# Editing a nanobody against Immunity protein 45

The target is Immunity protein 45 of a polymorphic toxin system from *Krasilnikovia cinnamomea*.

Target sequence: MPEKDGTVKHQGKVATPRVSAAAWTELTGYRAEYLSRGTVLRCPADYPYESVVDFLLIEDLESPSGFSLLVATGYKAGITLVRLPAEALLLRDGIRAVDRAWLVANWNAWIYERGPEGVLVAENYLAIDDPGDRDHG

Starting nanobody, numbered sequentially: QVQLVESGGGLVQAGGSLRLSCAASGYTVSDLPNGWYRQAPGKERELVAGIDDDIDRTYYADSVKGRFTISRDNAKNTVYLQMNSLKPEDTAVYYCAAHDLVNGYRSYWGQGTQVTVSS

Predicted structure:
């Protein structure tokens, strides 16, 4: 049976959406005190992940901190990896976010066996890489 | 408590076959990705075969593709590695693993079973 493929509006060569590498900072070397919802953590990985896995920081009212990490890439995308404990929460002067120092110190116990060295941080995914946008340097 | 117990290893001639079994308790084998790994003396442990937790997607090391088959039997809560056309290079301790991706990443390992392939 042929597939149902009549819904494709355009089959141009526009590249698959991607996150810009220029936005990445090393988790362990970055001195910002917190990570906000929408932050992406890119981690070297092994089976059952691919060779790299992204974790997305999400708000989660069922989490003791109000935050969780979601697997954002690969075949395992969509799994809620971990609900972060209350100790991970930073509350200060109108900021509600994840304490980066806590995350680094507790990475292997709470998040993943690889890291925290080699983990990269981006503030968000960029929605679409516009092939015509070259004026930003 | 998650436990994994391998069996079925032994001595076999080159070209022969063995089936390894991994009896699991403390979790349901269809709920976690499972893997078979091997470690030869003086070498790093390597993934041999993996089977995904939901749709039975499988992964194989290039060195074993076409010869080894990973599977599971949900009724027996057991993961298998069927090893055909064995070569002396397949000689290693084989480990069963389960990888929990919920409540933080965590891997569980069996004790290992020796496979020796003689020429």
């Amino acid at each position: 049976m042929p597939e149902k493929d009549g819904t494709v509006k355009h089959q141009g060569k526009v590249a698959t959406p991607r996150v810009s590498a220029a936005a990445w900072t090393e988790l362990t070397g970055y001195r910002a005190e917190y990570l906000s919802r929408g932050t992406v953590l890119r981690c070297p990985a092994d089976y059952p992940y691919e060779s790299v896995v992204d974790f997305l920081l999400i708000e989660d009212l069922e989490s003791p901190s109000g935050f969780s990490l979601l697997v954002a890439t690969g075949y395992k995308a969509g799994i809620t990896l971990v609900r972060l404990p209350a100790e991970a929460l930073l509350l200060r002067d109108g900021i509600r976010a994840v304490d980066r120092a806590w995350l680094v110190a507790n990475w292997n116990a709470w998040i993943y066996e690889r890291g925290p060295e080699g983990v990269l941080v981006a503030e968000n995914y960029l929605a679409i890489d516009d092939p015509g946008d070259r004026d930003h340097g | 408590q998650v436990q994994l117990v391998e069996s079925g290893g032994g001595l076999v001639q080159a070209g022969g076959s063995l089936r390894l079994s991994c009896a699991a308790s403390g979790y349901t084998v269809s709920d976690l990705p499972n893997g078979w790994y091997r470690q030869a003396p003086g070498k790093e442990r390597e993934l041999v075969a993996g089977i995904d937790d939901d749709i039975d997607r499988t992964y194989y090391a290039d060195s074993v593709k076409g010869r080894f088959t990973i599977s599971r039997d949900n009724a027996k809560n057991t993961v298998y590695l069927q090893m055909n056309s064995l070569k002396p290079e397949d000689t290693a301790v084989y480990y069963c693993a389960a990888h929990d991706l919920v409540n933080g990443y965590r891997s569980y390992w069996g004790q290992g079973t020796q496979v020796t392939v003689s020429s």

All structures and binding outcomes here are computed, not measured.

## Glycine in place of Ile55, proline in place of Gly104, phenylalanine in place of Tyr105

The binder's Ile55 rests on target Tyr75, Gly104 hydrogen-bonds backbone to backbone with target Leu81, and Tyr105 touches target Pro48, Tyr49, Tyr112 and Glu113. What happens when all three change?

Predicted binding is essentially unchanged, so the starting nanobody remains the working design. Gly55 leaves target Tyr75 and Phe105 keeps only Tyr112 and Glu113, but binder Asp54 now meets Tyr75 and Pro104 meets target Trp110. Gains may offset losses.

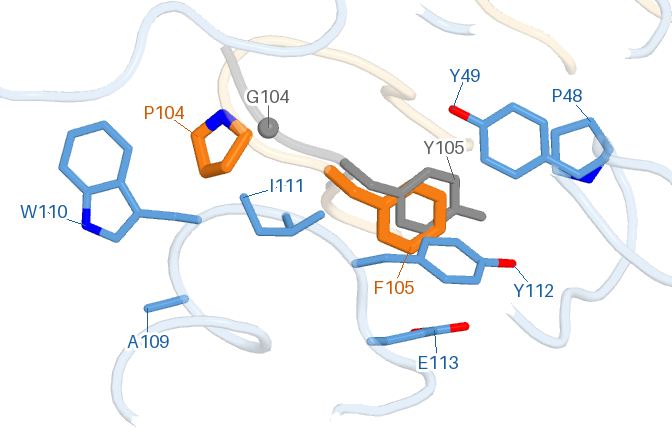
Phenylalanine in place of Tyr105 and proline in place of Gly104 near target Trp110 and Tyr112, with old side chains gray, new ones orange and target residues blue. Dashes in these pictures mark polar contacts in a single prediction; a bond that most other predictions lack is treated as absent in the text.

## Serine in place of Tyr105

Can a small serine stand in for a ring that touches target Pro48, Tyr49, Tyr112 and Glu113?

Predicted binding is improved, and this mutant becomes the working design. Ser105 nestles against target Tyr49 and Tyr112, hydrogen-bonds to Tyr49, and pairs its backbone with those of Ile111 and Glu113. Binder Leu101 also reaches target Ile79. The smaller side chain probably lets the backbones approach closely enough to bond.

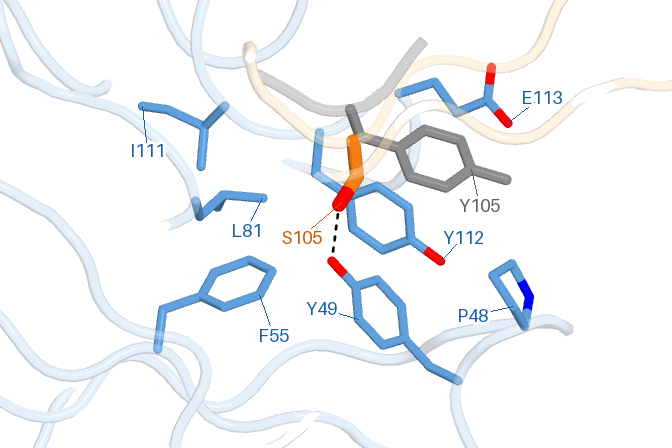
Serine in place of Tyr105, with target Tyr49, Ile111, Tyr112 and Glu113.

## Leucine in place of Pro33, phenylalanine in place of His99, lysine in place of Val102

Pro33 touches target Pro48, His99 lies against target Tyr47 and Pro48, and Val102 grazes target Ile79, Thr80 and Leu81. How do larger side chains fare?

The mutant ranks lower. Leu33 adds target Lys76 and the other two keep their partners, while binder Arg57 loses a hydrogen bond to target Tyr75. These contacts single out no edit as the cause.

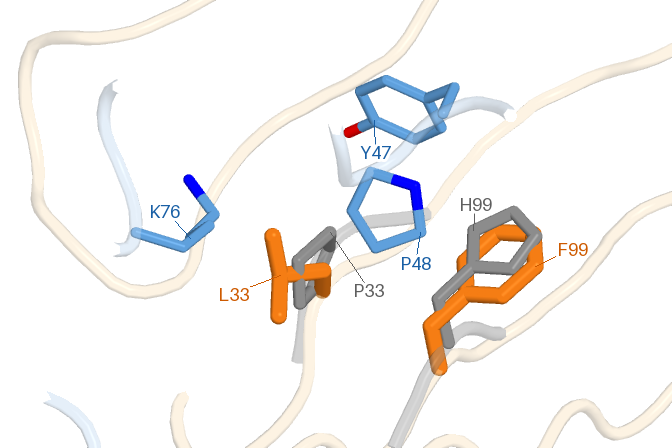
Leucine in place of Pro33 and phenylalanine in place of His99, with target Tyr47, Pro48 and Lys76.

## Valine in place of Ile51, glycine in place of Leu101

Ile51 makes a backbone hydrogen bond to target Tyr47, while Leu101 in CDR3 sits among target Pro48, Tyr49, Lys76 and Ile79. What does trimming both do?

Predicted binding is greatly reduced, and the nanobody has no reliable placement on the target. Lost hydrophobic packing at 101 is a plausible cause, though this mutant cannot separate the edits.

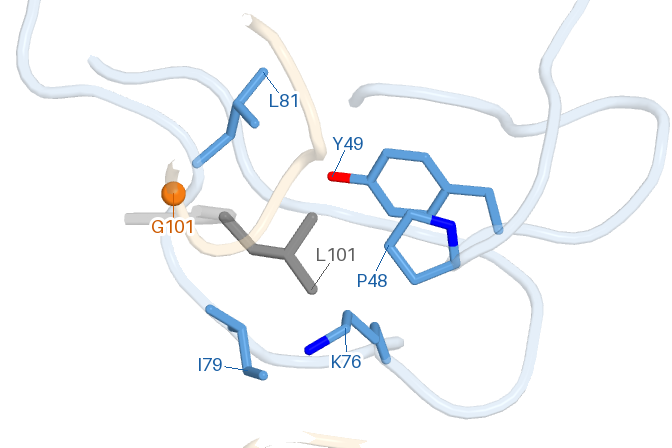
Glycine in place of Leu101, with target Pro48, Tyr49, Lys76 and Ile79.

## Alanine in place of Leu101

Is a methyl group enough where leucine meets target Pro48, Tyr49, Lys76 and Ile79?

The edit is predicted to be deleterious. Ala101 only brushes the target, binder Asp52 loses its salt bridge to target Lys76, and binder Arg57 loses its hydrogen bond to target Tyr75. Leucine's bulk may both fill this patch and steady the neighboring CDR2 contacts.

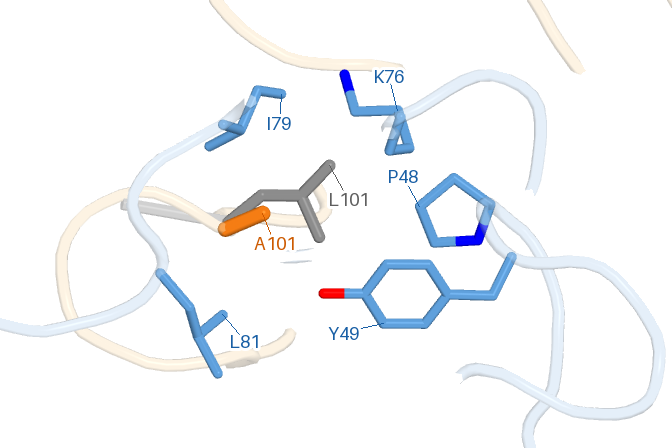
Alanine in place of Leu101, with target Pro48, Tyr49, Lys76 and Ile79.

## Isoleucine in place of Ser105

Ser105 bonds to target Tyr49 and the backbones of Ile111 and Glu113. Would a hydrophobic side chain suit this spot?

This mutant ranks far lower. Ile105 touches target Leu81 and Tyr112 but makes none of serine's hydrogen bonds, and binder Leu101 slips off target Ile79. Isoleucine lacks a hydroxyl, and its branch near the backbone probably holds the chains apart.

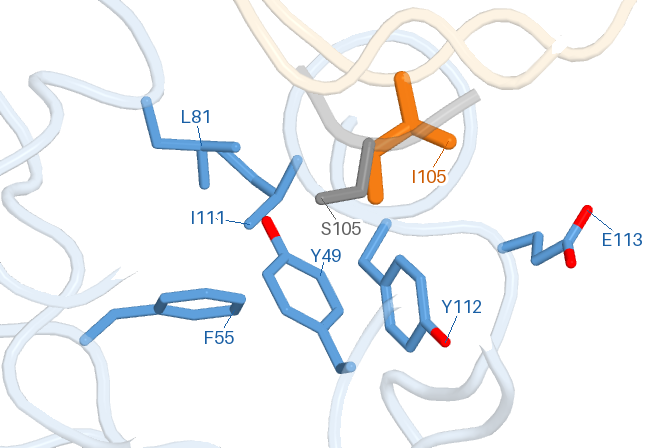
Isoleucine in place of Ser105, with target Tyr49, Leu81 and Tyr112.

## Glycine in place of Leu101

What if Leu101, lying against target Pro48, Tyr49, Lys76 and Ile79, loses its side chain while binder Ile51 stays?

Predicted binding is sharply reduced, with no dependable bound arrangement. This edit alone can therefore account for the result of the earlier pair. The order of leucine, then alanine, then glycine suggests that hydrophobic bulk matters here.

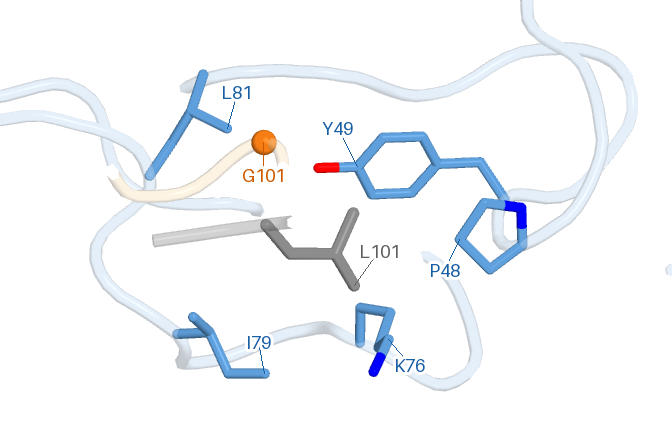
Glycine in place of Leu101, with target Pro48, Tyr49, Ile79 and Leu81.

## Arginine in place of Asn103, phenylalanine in place of Gly104, valine in place of Arg106

Asn103 and Gly104 pair their backbones with that of target Leu81, and Arg106 skims target Ala109. How does this stretch of CDR3 respond to new side chains?

Together the edits are predicted to be strongly deleterious, and the binding geometry becomes uncertain. Bulk at 103 or 104 might obstruct backbone pairing, but there are no trustworthy contacts to confirm it.

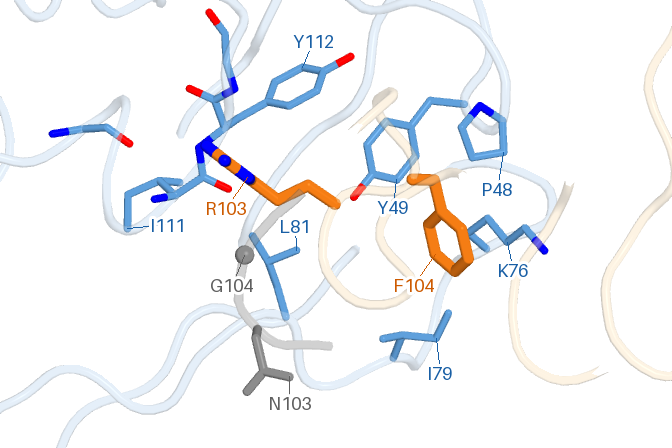
Phenylalanine in place of Gly104 and arginine in place of Asn103, laid onto the working design's pose near target Leu81, Trp107 and Ile111.

## Histidine in place of Asn34, glycine in place of Ile55 and of Asn103

Asn34 and Asn103 make backbone hydrogen bonds to target Tyr47 and Leu81 respectively, and Ile55 has no lasting contact in the working design. Do these side chains matter?

The mutant ranks higher, and all three edits join the working design. His34 and Gly103 keep the backbone bonds. Binder Asp54 gains a hydrogen bond to target Tyr75 and binder Ser107 a backbone bond to target Glu113, though Leu101 leaves target Ile79. The glycines may let the loops settle, but no edit can be credited alone.

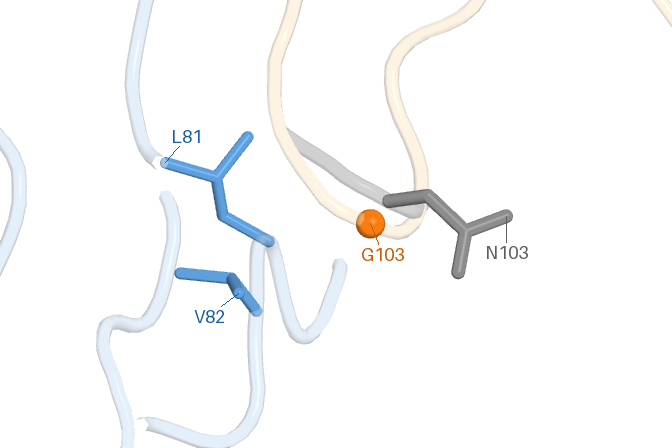
Glycine in place of Asn103, with target Leu81 and Val82.

## Asparagine in place of Asp52

Asp52 in CDR2 leans on target Tyr75 and forms a salt bridge with target Lys76. Will an uncharged residue of similar shape serve?

Predicted binding is greatly reduced. Asn52 still touches Tyr75, but the salt bridge is gone, which points to the negative charge as the important feature.

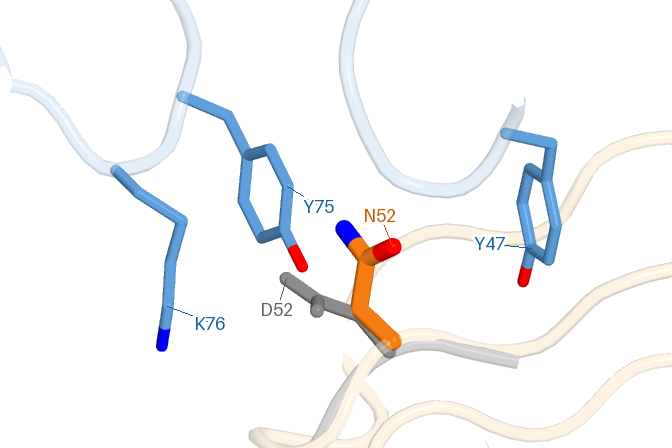
Asparagine in place of Asp52, with target Tyr47, Tyr75 and Lys76.

## Serine in place of Thr28

Thr28 in CDR1 makes no persistent contact with the target. What comes of removing its methyl group?

The edit is predicted to be neutral and is not carried forward. Ser28 likewise has no regular partner, which probably explains the indifference.

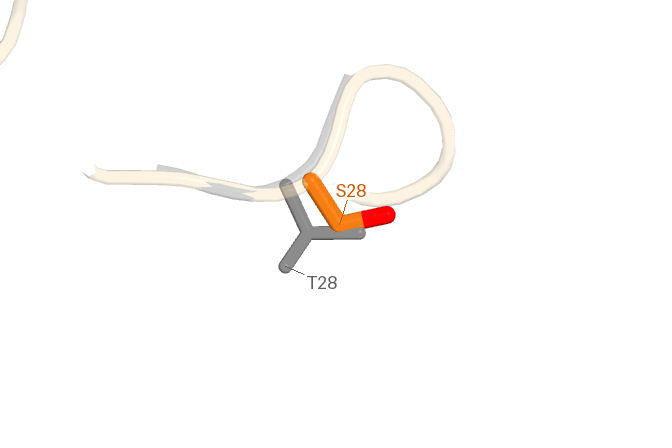
Serine in place of Thr28, with no target residue close enough to draw.

## Phenylalanine in place of Ser105

How does an aromatic ring compare with the serine that bonds to target Tyr49, Ile111 and Glu113?

It ranks lower. Phe105 lies against target Pro48, Tyr49 and Tyr112, but serine's hydrogen bonds vanish, as does the bond from binder Ser107 to target Glu113. Ring packing apparently does not repay that loss.

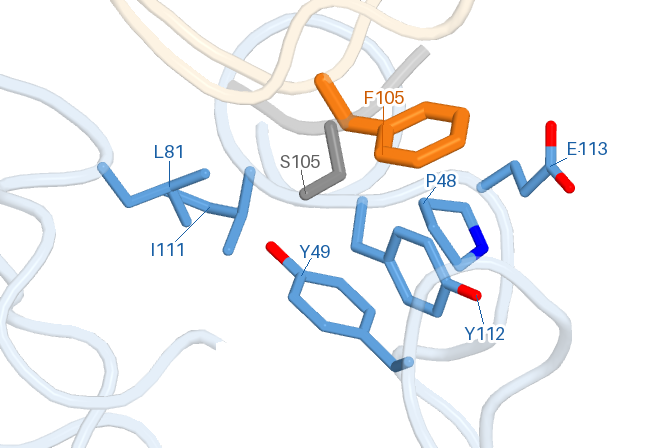
Phenylalanine in place of Ser105, with target Pro48, Tyr49 and Tyr112.

## Leucine in place of His99, arginine in place of Ser107

His99 contacts target Tyr47 and Pro48, and Ser107 makes a backbone bond to target Glu113. What do an aliphatic side chain and a positive charge bring?

The pair ranks far lower. Leu99 keeps histidine's partners, Arg107 forms a salt bridge with Glu113, and binder Tyr59 meets Tyr47. However, binder Gly104 loses its bond to target Leu81, and Ser105 parts from target Tyr49. Either edit may displace CDR3, costing more than the salt bridge offers.

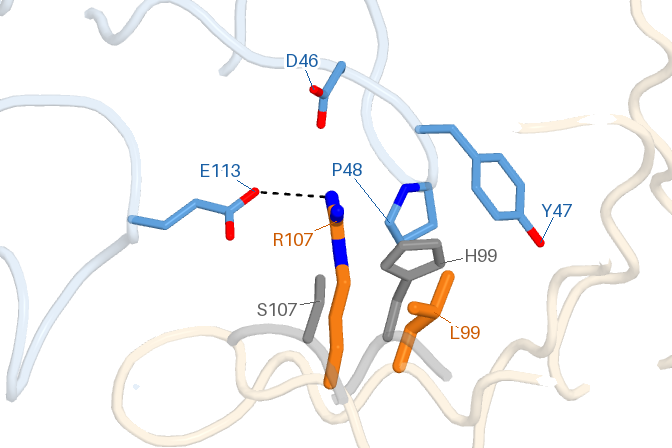
Leucine in place of His99 and arginine in place of Ser107, with target Tyr47, Pro48 and Glu113.

## Leucine in place of Gly103, proline in place of Gly104, isoleucine in place of Ser105

Both glycines pair with the backbone of target Leu81, and Ser105 bonds to target Tyr49, Ile111 and Glu113. What follows from a stiffer, more hydrophobic segment?

Predicted binding is severely reduced, and no convincing complex emerges. Ile105 is already very costly alone. Proline also removes a backbone hydrogen-bond donor, although the first mutant tolerates it in different company.

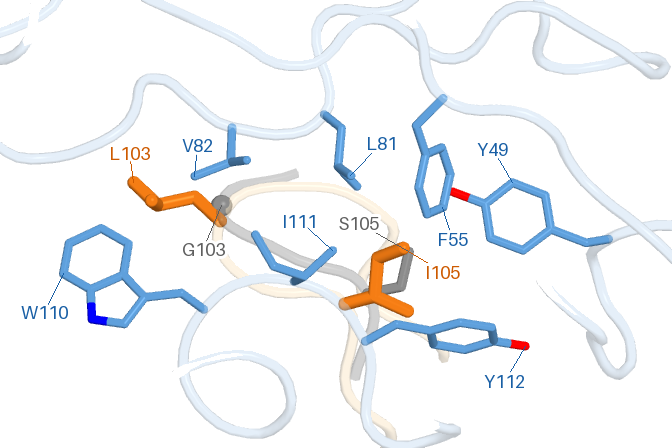
Isoleucine in place of Ser105 and leucine in place of Gly103, with target Tyr49, Leu81 and Tyr112.

## Proline in place of Asp52, alanine in place of Ser107

Asp52 engages target Tyr75 and Lys76, while Ser107 bonds to target Glu113. What if both become nonpolar?

The combination is predicted to be deleterious. Pro52 makes no salt bridge and Ala107 has no stable contact. Binder Asp53 takes over from Asp54 at target Tyr75, Gly104 switches from target Leu81 to Trp110, and Ser105 loses its bond to target Tyr49. The missing charge probably contributes, and the replacement bonds may explain why the penalty is milder than with Asn52.

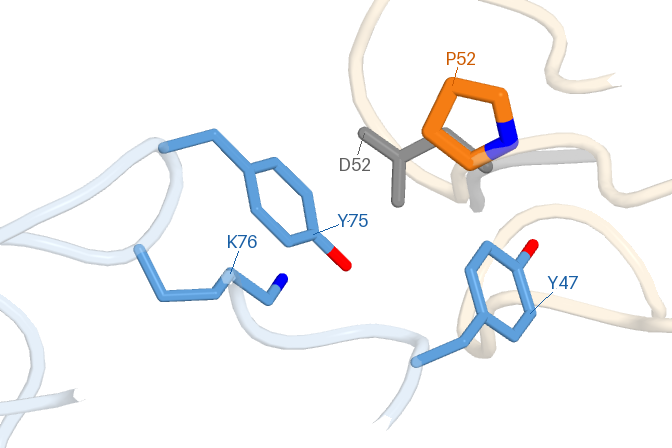
Proline in place of Asp52, with target Tyr47, Tyr75 and Lys76.

## Arginine in place of Asp100, isoleucine in place of Leu101

Asp100 has no consistent target partner, and Leu101 touches target Pro48, Tyr49 and Lys76. What results from reversing one residue's charge and reshaping its neighbor?

Predicted binding is improved, and both edits enter the working design. Ile101 keeps leucine's partners, Arg100 remains unengaged, and binder Arg106 gains a hydrogen bond to the backbone of target Asn108. A subtle loop adjustment is possible, but the contacts do not show which edit helps.

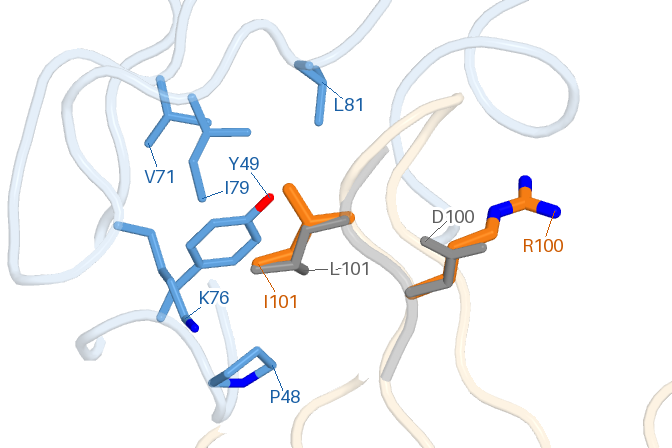
Isoleucine in place of Leu101 and arginine in place of Asp100, with target Pro48, Tyr49 and Lys76.

## The resulting design

The best design overall carries His34, Gly55, Arg100, Ile101, Gly103 and Ser105. It ranks far higher than the start, and its interface is predicted with confidence.

Final sequence: QVQLVESGGGLVQAGGSLRLSCAASGYTVSDLPHGWYRQAPGKERELVAGIDDDGDRTYYADSVKGRFTISRDNAKNTVYLQMNSLKPEDTAVYYCAAHRIVGGSRSYWGQGTQVTVSS

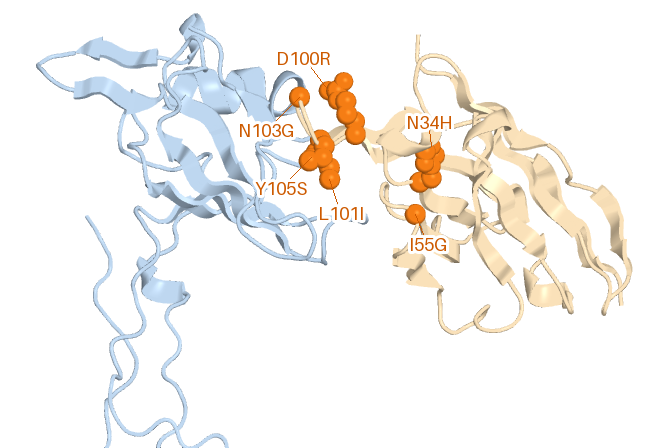
The whole final complex, with the target pale blue, the binder pale orange and side chains that differ from the start as orange spheres.

## What does this target want from a binder?

The predictions favor a bulky aliphatic residue, leucine or isoleucine, at binder position 101 against target Pro48, Tyr49 and Lys76. They favor negatively charged aspartate at 52, facing target Lys76, and small, polar serine at 105, bonding to target Tyr49 and the backbones of Ile111 and Glu113. Single edits support each of these preferences.

With less certainty, since the evidence comes from combined edits, they favor glycines at 103 and 104 along target Leu81, histidine at 99 against target Tyr47 and Pro48, and serine at 107 beside target Glu113.

They disfavor shrinking residue 101, neutralizing 52, or putting a large side chain at 105. Even a new salt bridge appears a poor trade when CDR3 loses its hydrogen bonds to the target's Leu81 and Tyr49.